Student: The binder covers a largely helical surface of a nucleotidyltransferase domain-containing protein from Desulfurococcaceae, where aromatic side chains lie among charged ones.

The target is: MLSRNFGKWLSRKLYVLKNWYNIASDVASILKKTIPNIEVYVFGSVIENKVSGASDVDILVVIPEDYDEFKTYLVLSKTLEDELGSTAYIIDLHVIHKSRLTMPPYKWWLKKSRRIL

The starting minibinder, 93 residues long, is: MKRYFVNMKISVYMKNEEIKDELLKKLVKAVVEILKKEYGVKLDDVKIIKKFIFFIIDEEDLEKLDKIKRRMGKIGGVRVLKQVFEVSPEEEE

Predicted structure:
Amino acid sequence: MLSRNFGKWLSRKLYVLKNWYNIASDVASILKKTIPNIEVYVFGSVIENKVSGASDVDILVVIPEDYDEFKTYLVLSKTLEDELGSTAYIIDLHVIHKSRLTMPPYKWWLKKSRRIL
Amino acid sequence: MKRYFVNMKISVYMKNEEIKDELLKKLVKAVVEILKKEYGVKLDDVKIIKKFIFFIIDEEDLEKLDKIKRRMGKIGGVRVLKQVFEVSPEEEE
Repeated sequence: MLSRNFGKWLSRKLYVLKNWYNIASDVASILKKTIPNIEVYVFGSVIENKVSGASDVDILVVIPEDYDEFKTYLVLSKTLEDELGSTAYIIDLHVIHKSRLTMPPYKWWLKKSRRIL
Repeated sequence: MKRYFVNMKISVYMKNEEIKDELLKKLVKAVVEILKKEYGVKLDDVKIIKKFIFFIIDEEDLEKLDKIKRRMGKIGGVRVLKQVFEVSPEEEE
């Protein structure tokens, strides 16, 4: 019983993750309307072709220095849930200031990333 | 009584990404323990994969999912997301 339900869920998740680029583009569009002058990158298992049932669409959002990282994370996470519904489930959001892009771990993530916005 | 296949995802904001995985492991265990021991939920066929928890519950316990979500949400930067699917009689054989 559980393995059948888990198998159906896993198959659906893996199918959805093949569409990561379009999902990330939709995310970027939503976030852009909420916070001005952002950069958006995708990194992690979808970029590295190592997708599994534990995978997310890892999205790195670079925000202006005058926005608080923690508060912005909370606002953007809620916005994604409201706009995307259940699709928000597969997104793992990371929010940082530009000055942190040159620091670990973000500088390493950027080497294996794709810029969306 | 209707039964539901549930998967929960624990999300956490951490400025230091390197300690995030260890914290997530602790939070996942806490969610399972609270549901079972404090809320008295009978969790069937529990599977844990990193930040994800999968299980089956009876319909009467559905409200406990919202209860644990609210409780964990009181911890700053922690969020619980869930997907709930009804298990059909055919799938319970």

Tutor: Every structure and every effect on binding here is computed rather than measured. The binder meets this surface mainly through its strands and loops, and all mutations are in the binder.

Student: Does Glu93Phe gain or lose affinity compared with the start?

Tutor: Neither; predicted affinity is conserved. Glu93, at the binder's tip, lies against target Met1, while the phenylalanine finds no lasting partner. The start remains the current lead.

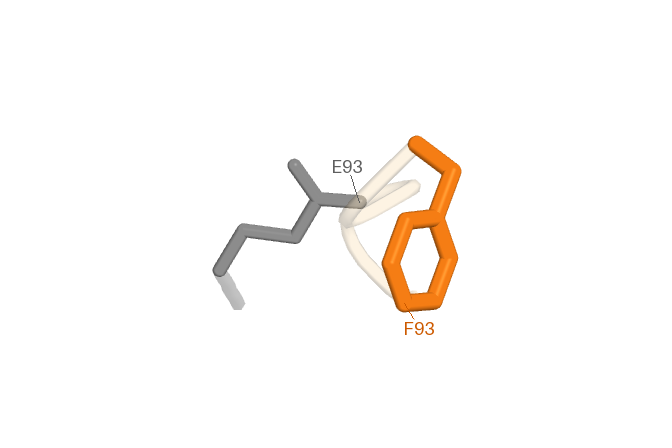
Glu93Phe, with the old binder overlaid on the new pose, shows the old side chain gray and the new orange; target residues, otherwise blue, are too distant to appear. These views use one predicted model apiece and draw its polar contacts as dashes; the text follows the consensus of the predictions, so the two can differ.

Student: Would Tyr13Arg + Phe54Ser + Arg79Ala outcompete the current lead?

Tutor: No, it is predicted to lose badly. Tyr13 rests on target Phe70 and Tyr73, Phe54 on target Phe6 and Trp9, and Arg79 pairs with target Glu81. Losing both rings probably hurts, but this candidate cannot be placed reliably, and no single mutation can be blamed.

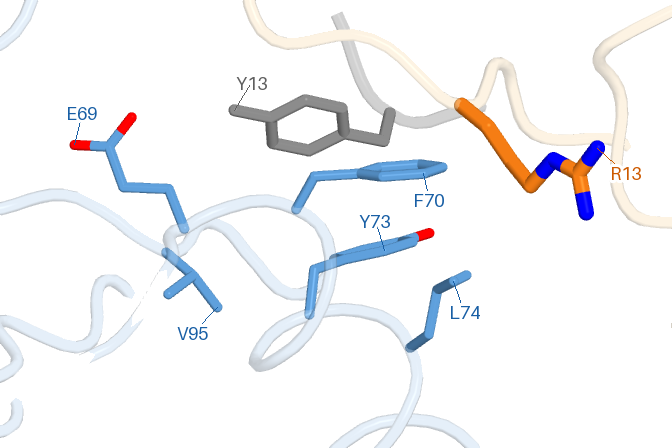
Tyr13Arg is overlaid on the earlier pose beside target Phe70 and Tyr73.

Student: Does the binder bind better with Phe5Tyr + Lys47Ala?

Tutor: No, far worse in the prediction. Phe5, on the first strand, nestles among target Leu2, Asn5, Phe6 and Trp9; tyrosine only grazes Leu2 and Ser3, perhaps because its hydroxyl suits this greasy patch poorly. Ala47 also gives up lysine's contact with target Phe6, so either mutation could matter.

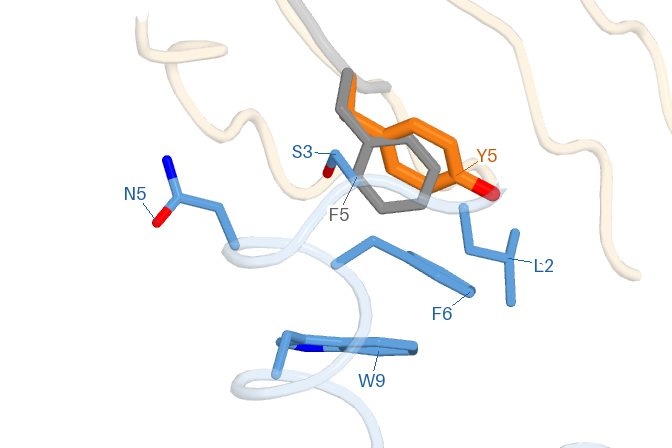
Phe5Tyr appears with target Leu2, Ser3, Asn5, Phe6 and Trp9.

Student: Does Lys15Glu raise or lower affinity?

Tutor: It lowers predicted affinity. This loop residue trades packing and a backbone hydrogen bond with target Arg100 for a salt bridge. Nearby, binder Glu17 loses its hold on target His94, Pro105 and Tyr106, which may outweigh the new charge pair.

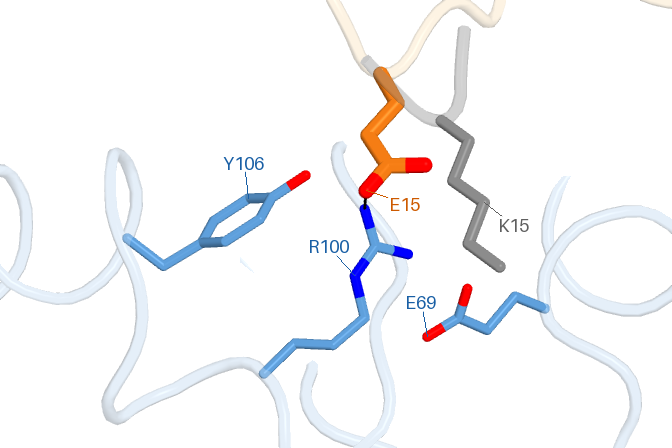
Lys15Glu appears with target Glu69, Arg100 and Tyr106.

Student: Would Asn7Pro outcompete the current lead?

Tutor: Yes, it is predicted to, and it becomes the current lead. Proline keeps the first strand's contact with target Trp9 and Tyr89, though asparagine's hydrogen bond to Tyr89 goes. A compact nonpolar ring plausibly suits these aromatics better.

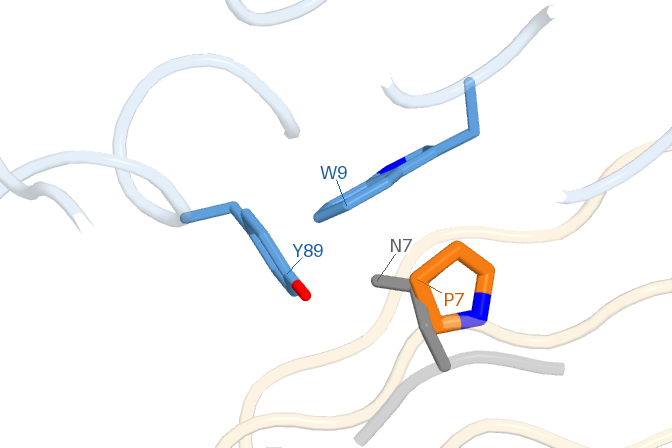
Asn7Pro sits beside target Trp9 and Tyr89.

Student: Is binding better with Phe52Glu + Phe85Glu?

Tutor: Yes, modelled binding improves, and both carry forward. On the third strand, Phe52 touches target Ala54 and Tyr89; Glu52 still leans on Tyr89, hydrogen-bonds to it and forms a salt bridge with target Lys13. On the fourth, Glu85 exchanges packing against target Trp9 and Arg12 for a salt bridge to Arg12. The acids seem to complement these basic helix residues, though their separate shares are unknown.

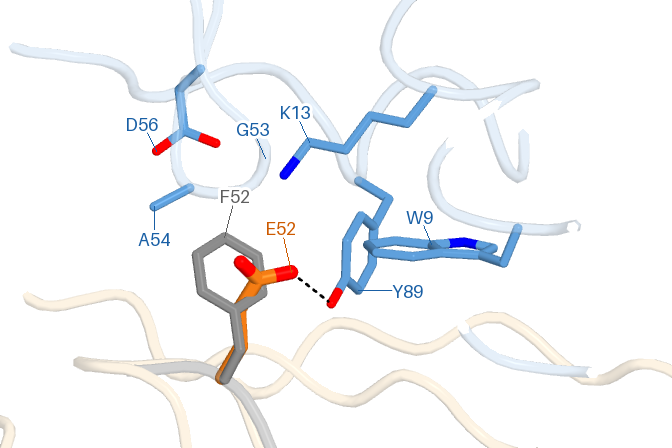
Phe52Glu appears with target Lys13, Ala54 and Tyr89.

Student: Does Glu52His then gain or lose affinity?

Tutor: It is expected to lose affinity. Histidine preserves both interactions with target Tyr89 but not the salt bridge to target Lys13, suggesting that the negative charge matters.

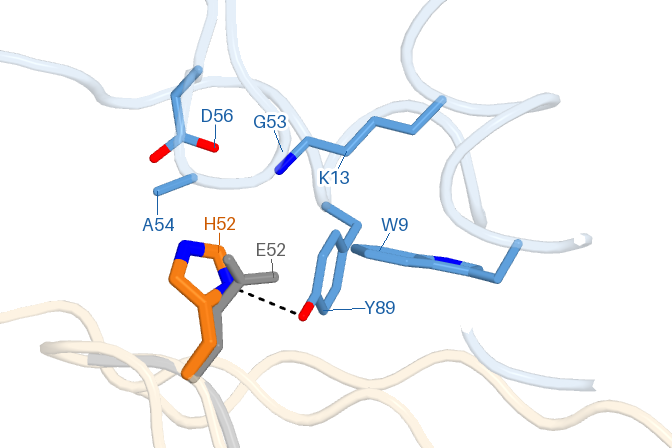
Glu52His is shown near target Lys13 and Tyr89.

Student: Would Asp45Glu + Arg79Leu beat the current lead?

Tutor: Plausibly not; the predictions look evenly matched, so neither is kept. Either acid at loop position 45 hydrogen-bonds to the backbone of target Leu2. Leu79 gives up the salt bridge to target Glu81 but reaches target Tyr73, possibly an even trade.

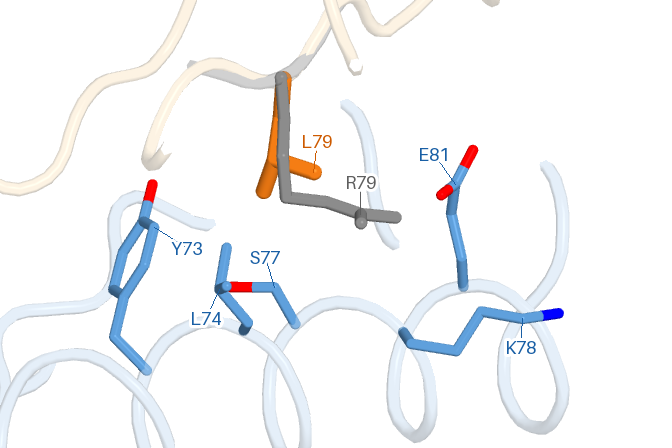
Arg79Leu appears with target Tyr73, Ser77, Lys78 and Glu81.

Student: Does Phe54Trp + Lys69Ala improve binding?

Tutor: No, computed binding is far worse. Trp54 still meets target Phe6 and Trp9, but binder Ile49 leaves Phe6, and binder Glu52 approaches the like-charged target Asp56. Ala69 removes the second helix's salt bridge to target Glu81. Extra bulk, lost charge or both could be responsible.

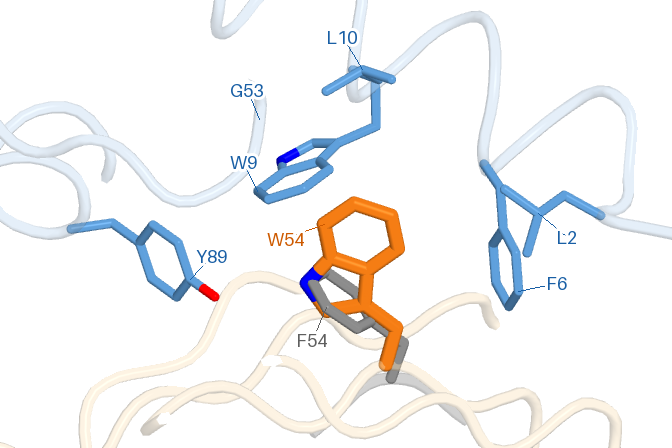
Phe54Trp is shown near target Phe6 and Trp9.

Student: What happens to affinity with Asp45Glu + Glu85Phe?

Tutor: Predicted affinity falls sharply. The binder sits differently: position 45 loses target Leu2, and Phe85 lies against target Glu69, Phe70 and Tyr73 instead of pairing with Arg12. Since an earlier candidate tolerates Asp45Glu, losing Glu85 is the likelier cause.

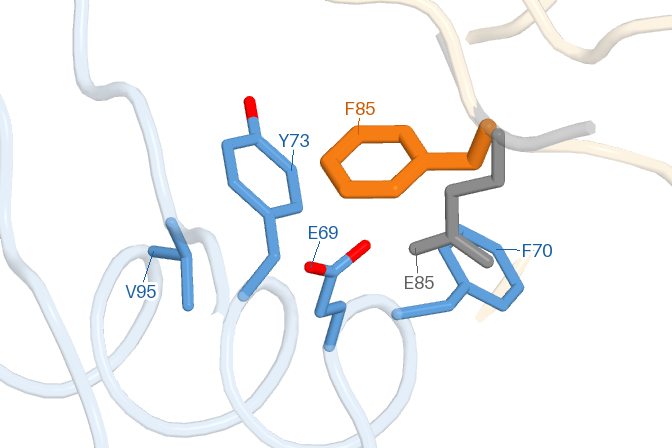
Glu85Phe appears with target Glu69, Phe70 and Tyr73, the old binder overlaid on the new pose.

Student: Would Lys47Ile + Arg79Val + Glu91Asp outcompete the current lead?

Tutor: Yes, it is expected to, and all three carry forward. On the second strand, Ile47 settles against target Leu2 and Phe6, which lysine only brushes. Val79 loses the bridge to target Glu81 but lies on Tyr73 and Ser77. In the tail, Asp91 pairs with target Arg4 as well as Lys8. Nonpolar packing and the added salt bridge may both help.

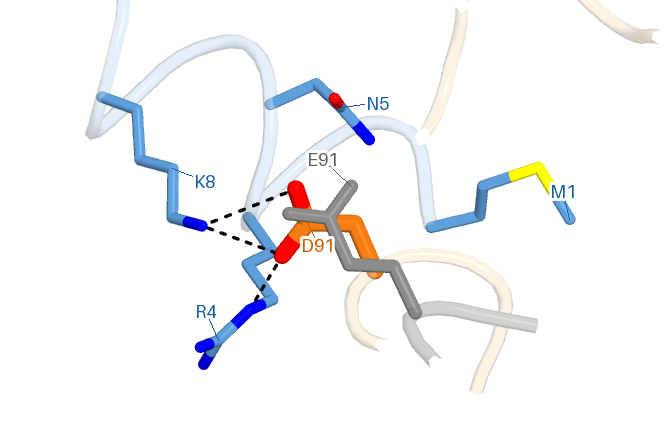
Glu91Asp is shown near target Arg4 and Lys8.

Student: Does it bind better with Arg3Lys + Phe54Leu + Gln83Arg?

Tutor: No, the prediction is far worse. Lys3 loses target Met1, and Leu54 loses target Phe6 and Trp9. Arg83 touches target Ala88 and Tyr89 but lacks glutamine's hydrogen bonds to target Trp9 and the Ser86 backbone. These losses cannot be ranked.

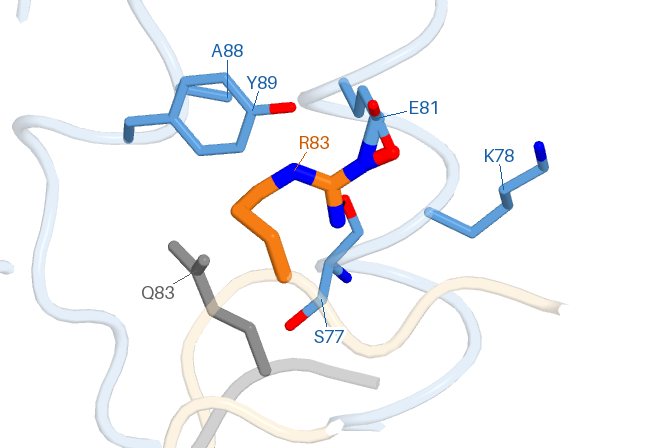
Gln83Arg appears with target Ala88 and Tyr89, the old binder overlaid on the new pose.

Student: Does Glu52Tyr gain or lose affinity?

Tutor: It loses predicted affinity. Tyrosine reaches target Trp9, Asp56 and Tyr89, but offers target Lys13 a hydrogen bond in place of a salt bridge. Binder Val12 and Val79 also lose target Tyr73. As with histidine, the missing charge is a plausible cause.

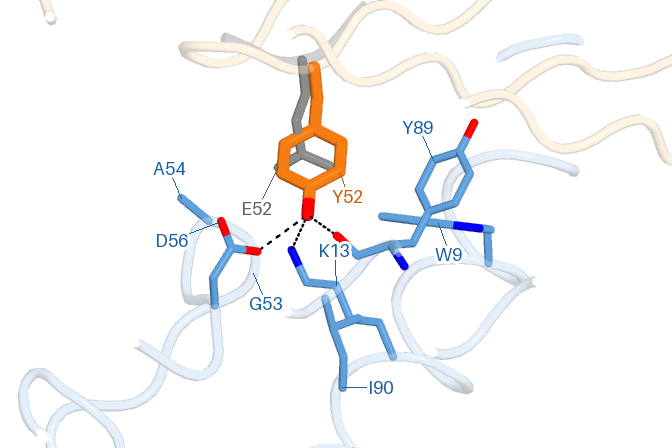
Glu52Tyr appears with target Trp9, Lys13, Asp56 and Tyr89.

Student: Would Pro7Trp beat the current lead?

Tutor: No, it is predicted to lose by a wide margin. Tryptophan still contacts target Trp9 and Tyr89, but binder Lys9 loses its packing on Tyr89, and binder Glu52 loses its hydrogen bond there while nearing target Asp56. The large ring probably disturbs its neighbours' fit.

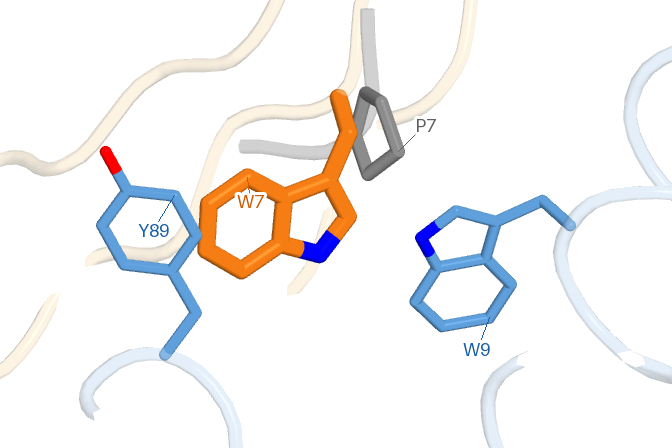
Pro7Trp sits beside target Trp9 and Tyr89.

Student: Is binding better with Lys50Arg?

Tutor: No, it is modelled as about the same, and the current lead stays. This loop lysine only skims target Ala54, and arginine has no stable partner. A new salt bridge between binder Glu93 and target Arg4 brings no evident benefit.

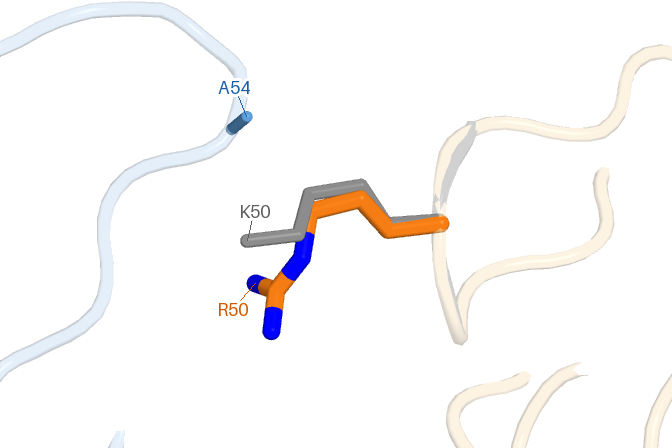
Lys50Arg is shown with target Ala54.

Student: Does Phe5Leu + Ile47Phe + Gln83Arg raise or lower affinity?

Tutor: It greatly lowers predicted affinity. Phe5 and Ile47 both cover target Leu2 and Phe6, and Gln83 hydrogen-bonds to target Trp9, so all three mutations affect one patch. With no reliable placement for this candidate, new contacts cannot explain the result.

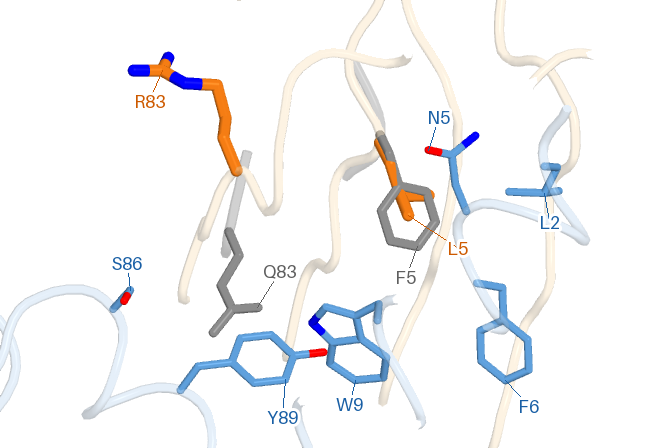
Gln83Arg and Phe5Leu are overlaid on the earlier pose near target Phe6, Trp9 and Tyr89.

Student: Would Glu90Asp outcompete the current lead?

Tutor: Plausibly not; they are predicted to be evenly matched, so it is not kept. Glu90 hardly reaches target Arg4, while Asp90 hydrogen-bonds to it through its own backbone, apparently adding little.

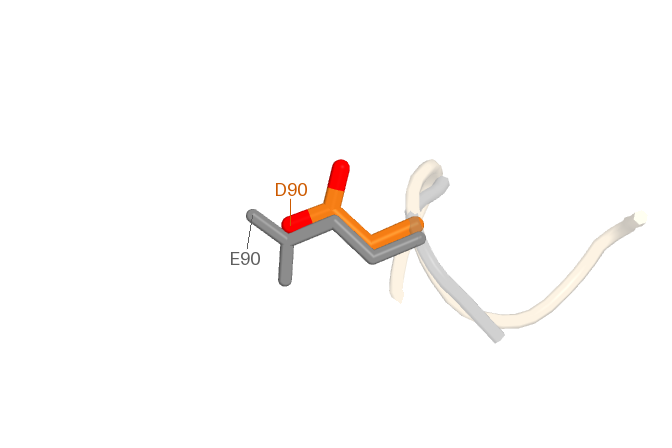
Glu90Asp is shown with no target residue near enough to draw.

Student: Which design is best overall?

Tutor: The one carrying Asn7Pro + Lys47Ile + Phe52Glu + Arg79Val + Phe85Glu + Glu91Asp. It is predicted to bind far better than the start, with a confidently modelled interface.

Its sequence is: MKRYFVPMKISVYMKNEEIKDELLKKLVKAVVEILKKEYGVKLDDVIIIKKEIFFIIDEEDLEKLDKIKRRMGKIGGVVVLKQVEEVSPEDEE

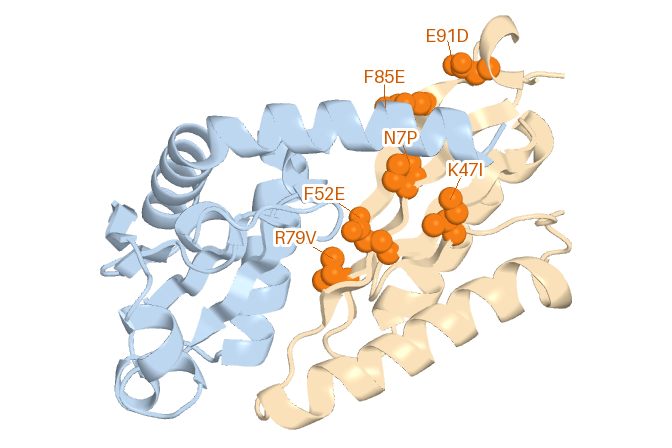
The final complex shows the target pale blue, the binder pale orange and the mutated side chains as orange spheres.

Student: What does this target want from a binder?

Tutor: The predictions favor nonpolar cover for target Leu2, Phe6, Trp9 and Tyr89: phenylalanines at binder positions 5 and 54, isoleucine at 47 and a compact proline at 7. Around that patch they favor acids, with binder Glu52 facing target Lys13, Glu85 facing Arg12, and Asp91 facing Arg4 and Lys8. Binder Gln83 supplies hydrogen bonds, while Tyr13 and Val79 cover target Tyr73. Binder Lys9 and Lys51 pair with target Asp56, though neither is varied.

The evidence is cleanest at positions 7 and 52, since most others change in groups. The predictions disfavor great bulk at 7, neutral rings at 52, glutamate at 15, and every tested combination that replaces Phe5, Phe54 or Gln83. The mutations at peripheral positions 50, 90 and 93 make little predicted difference.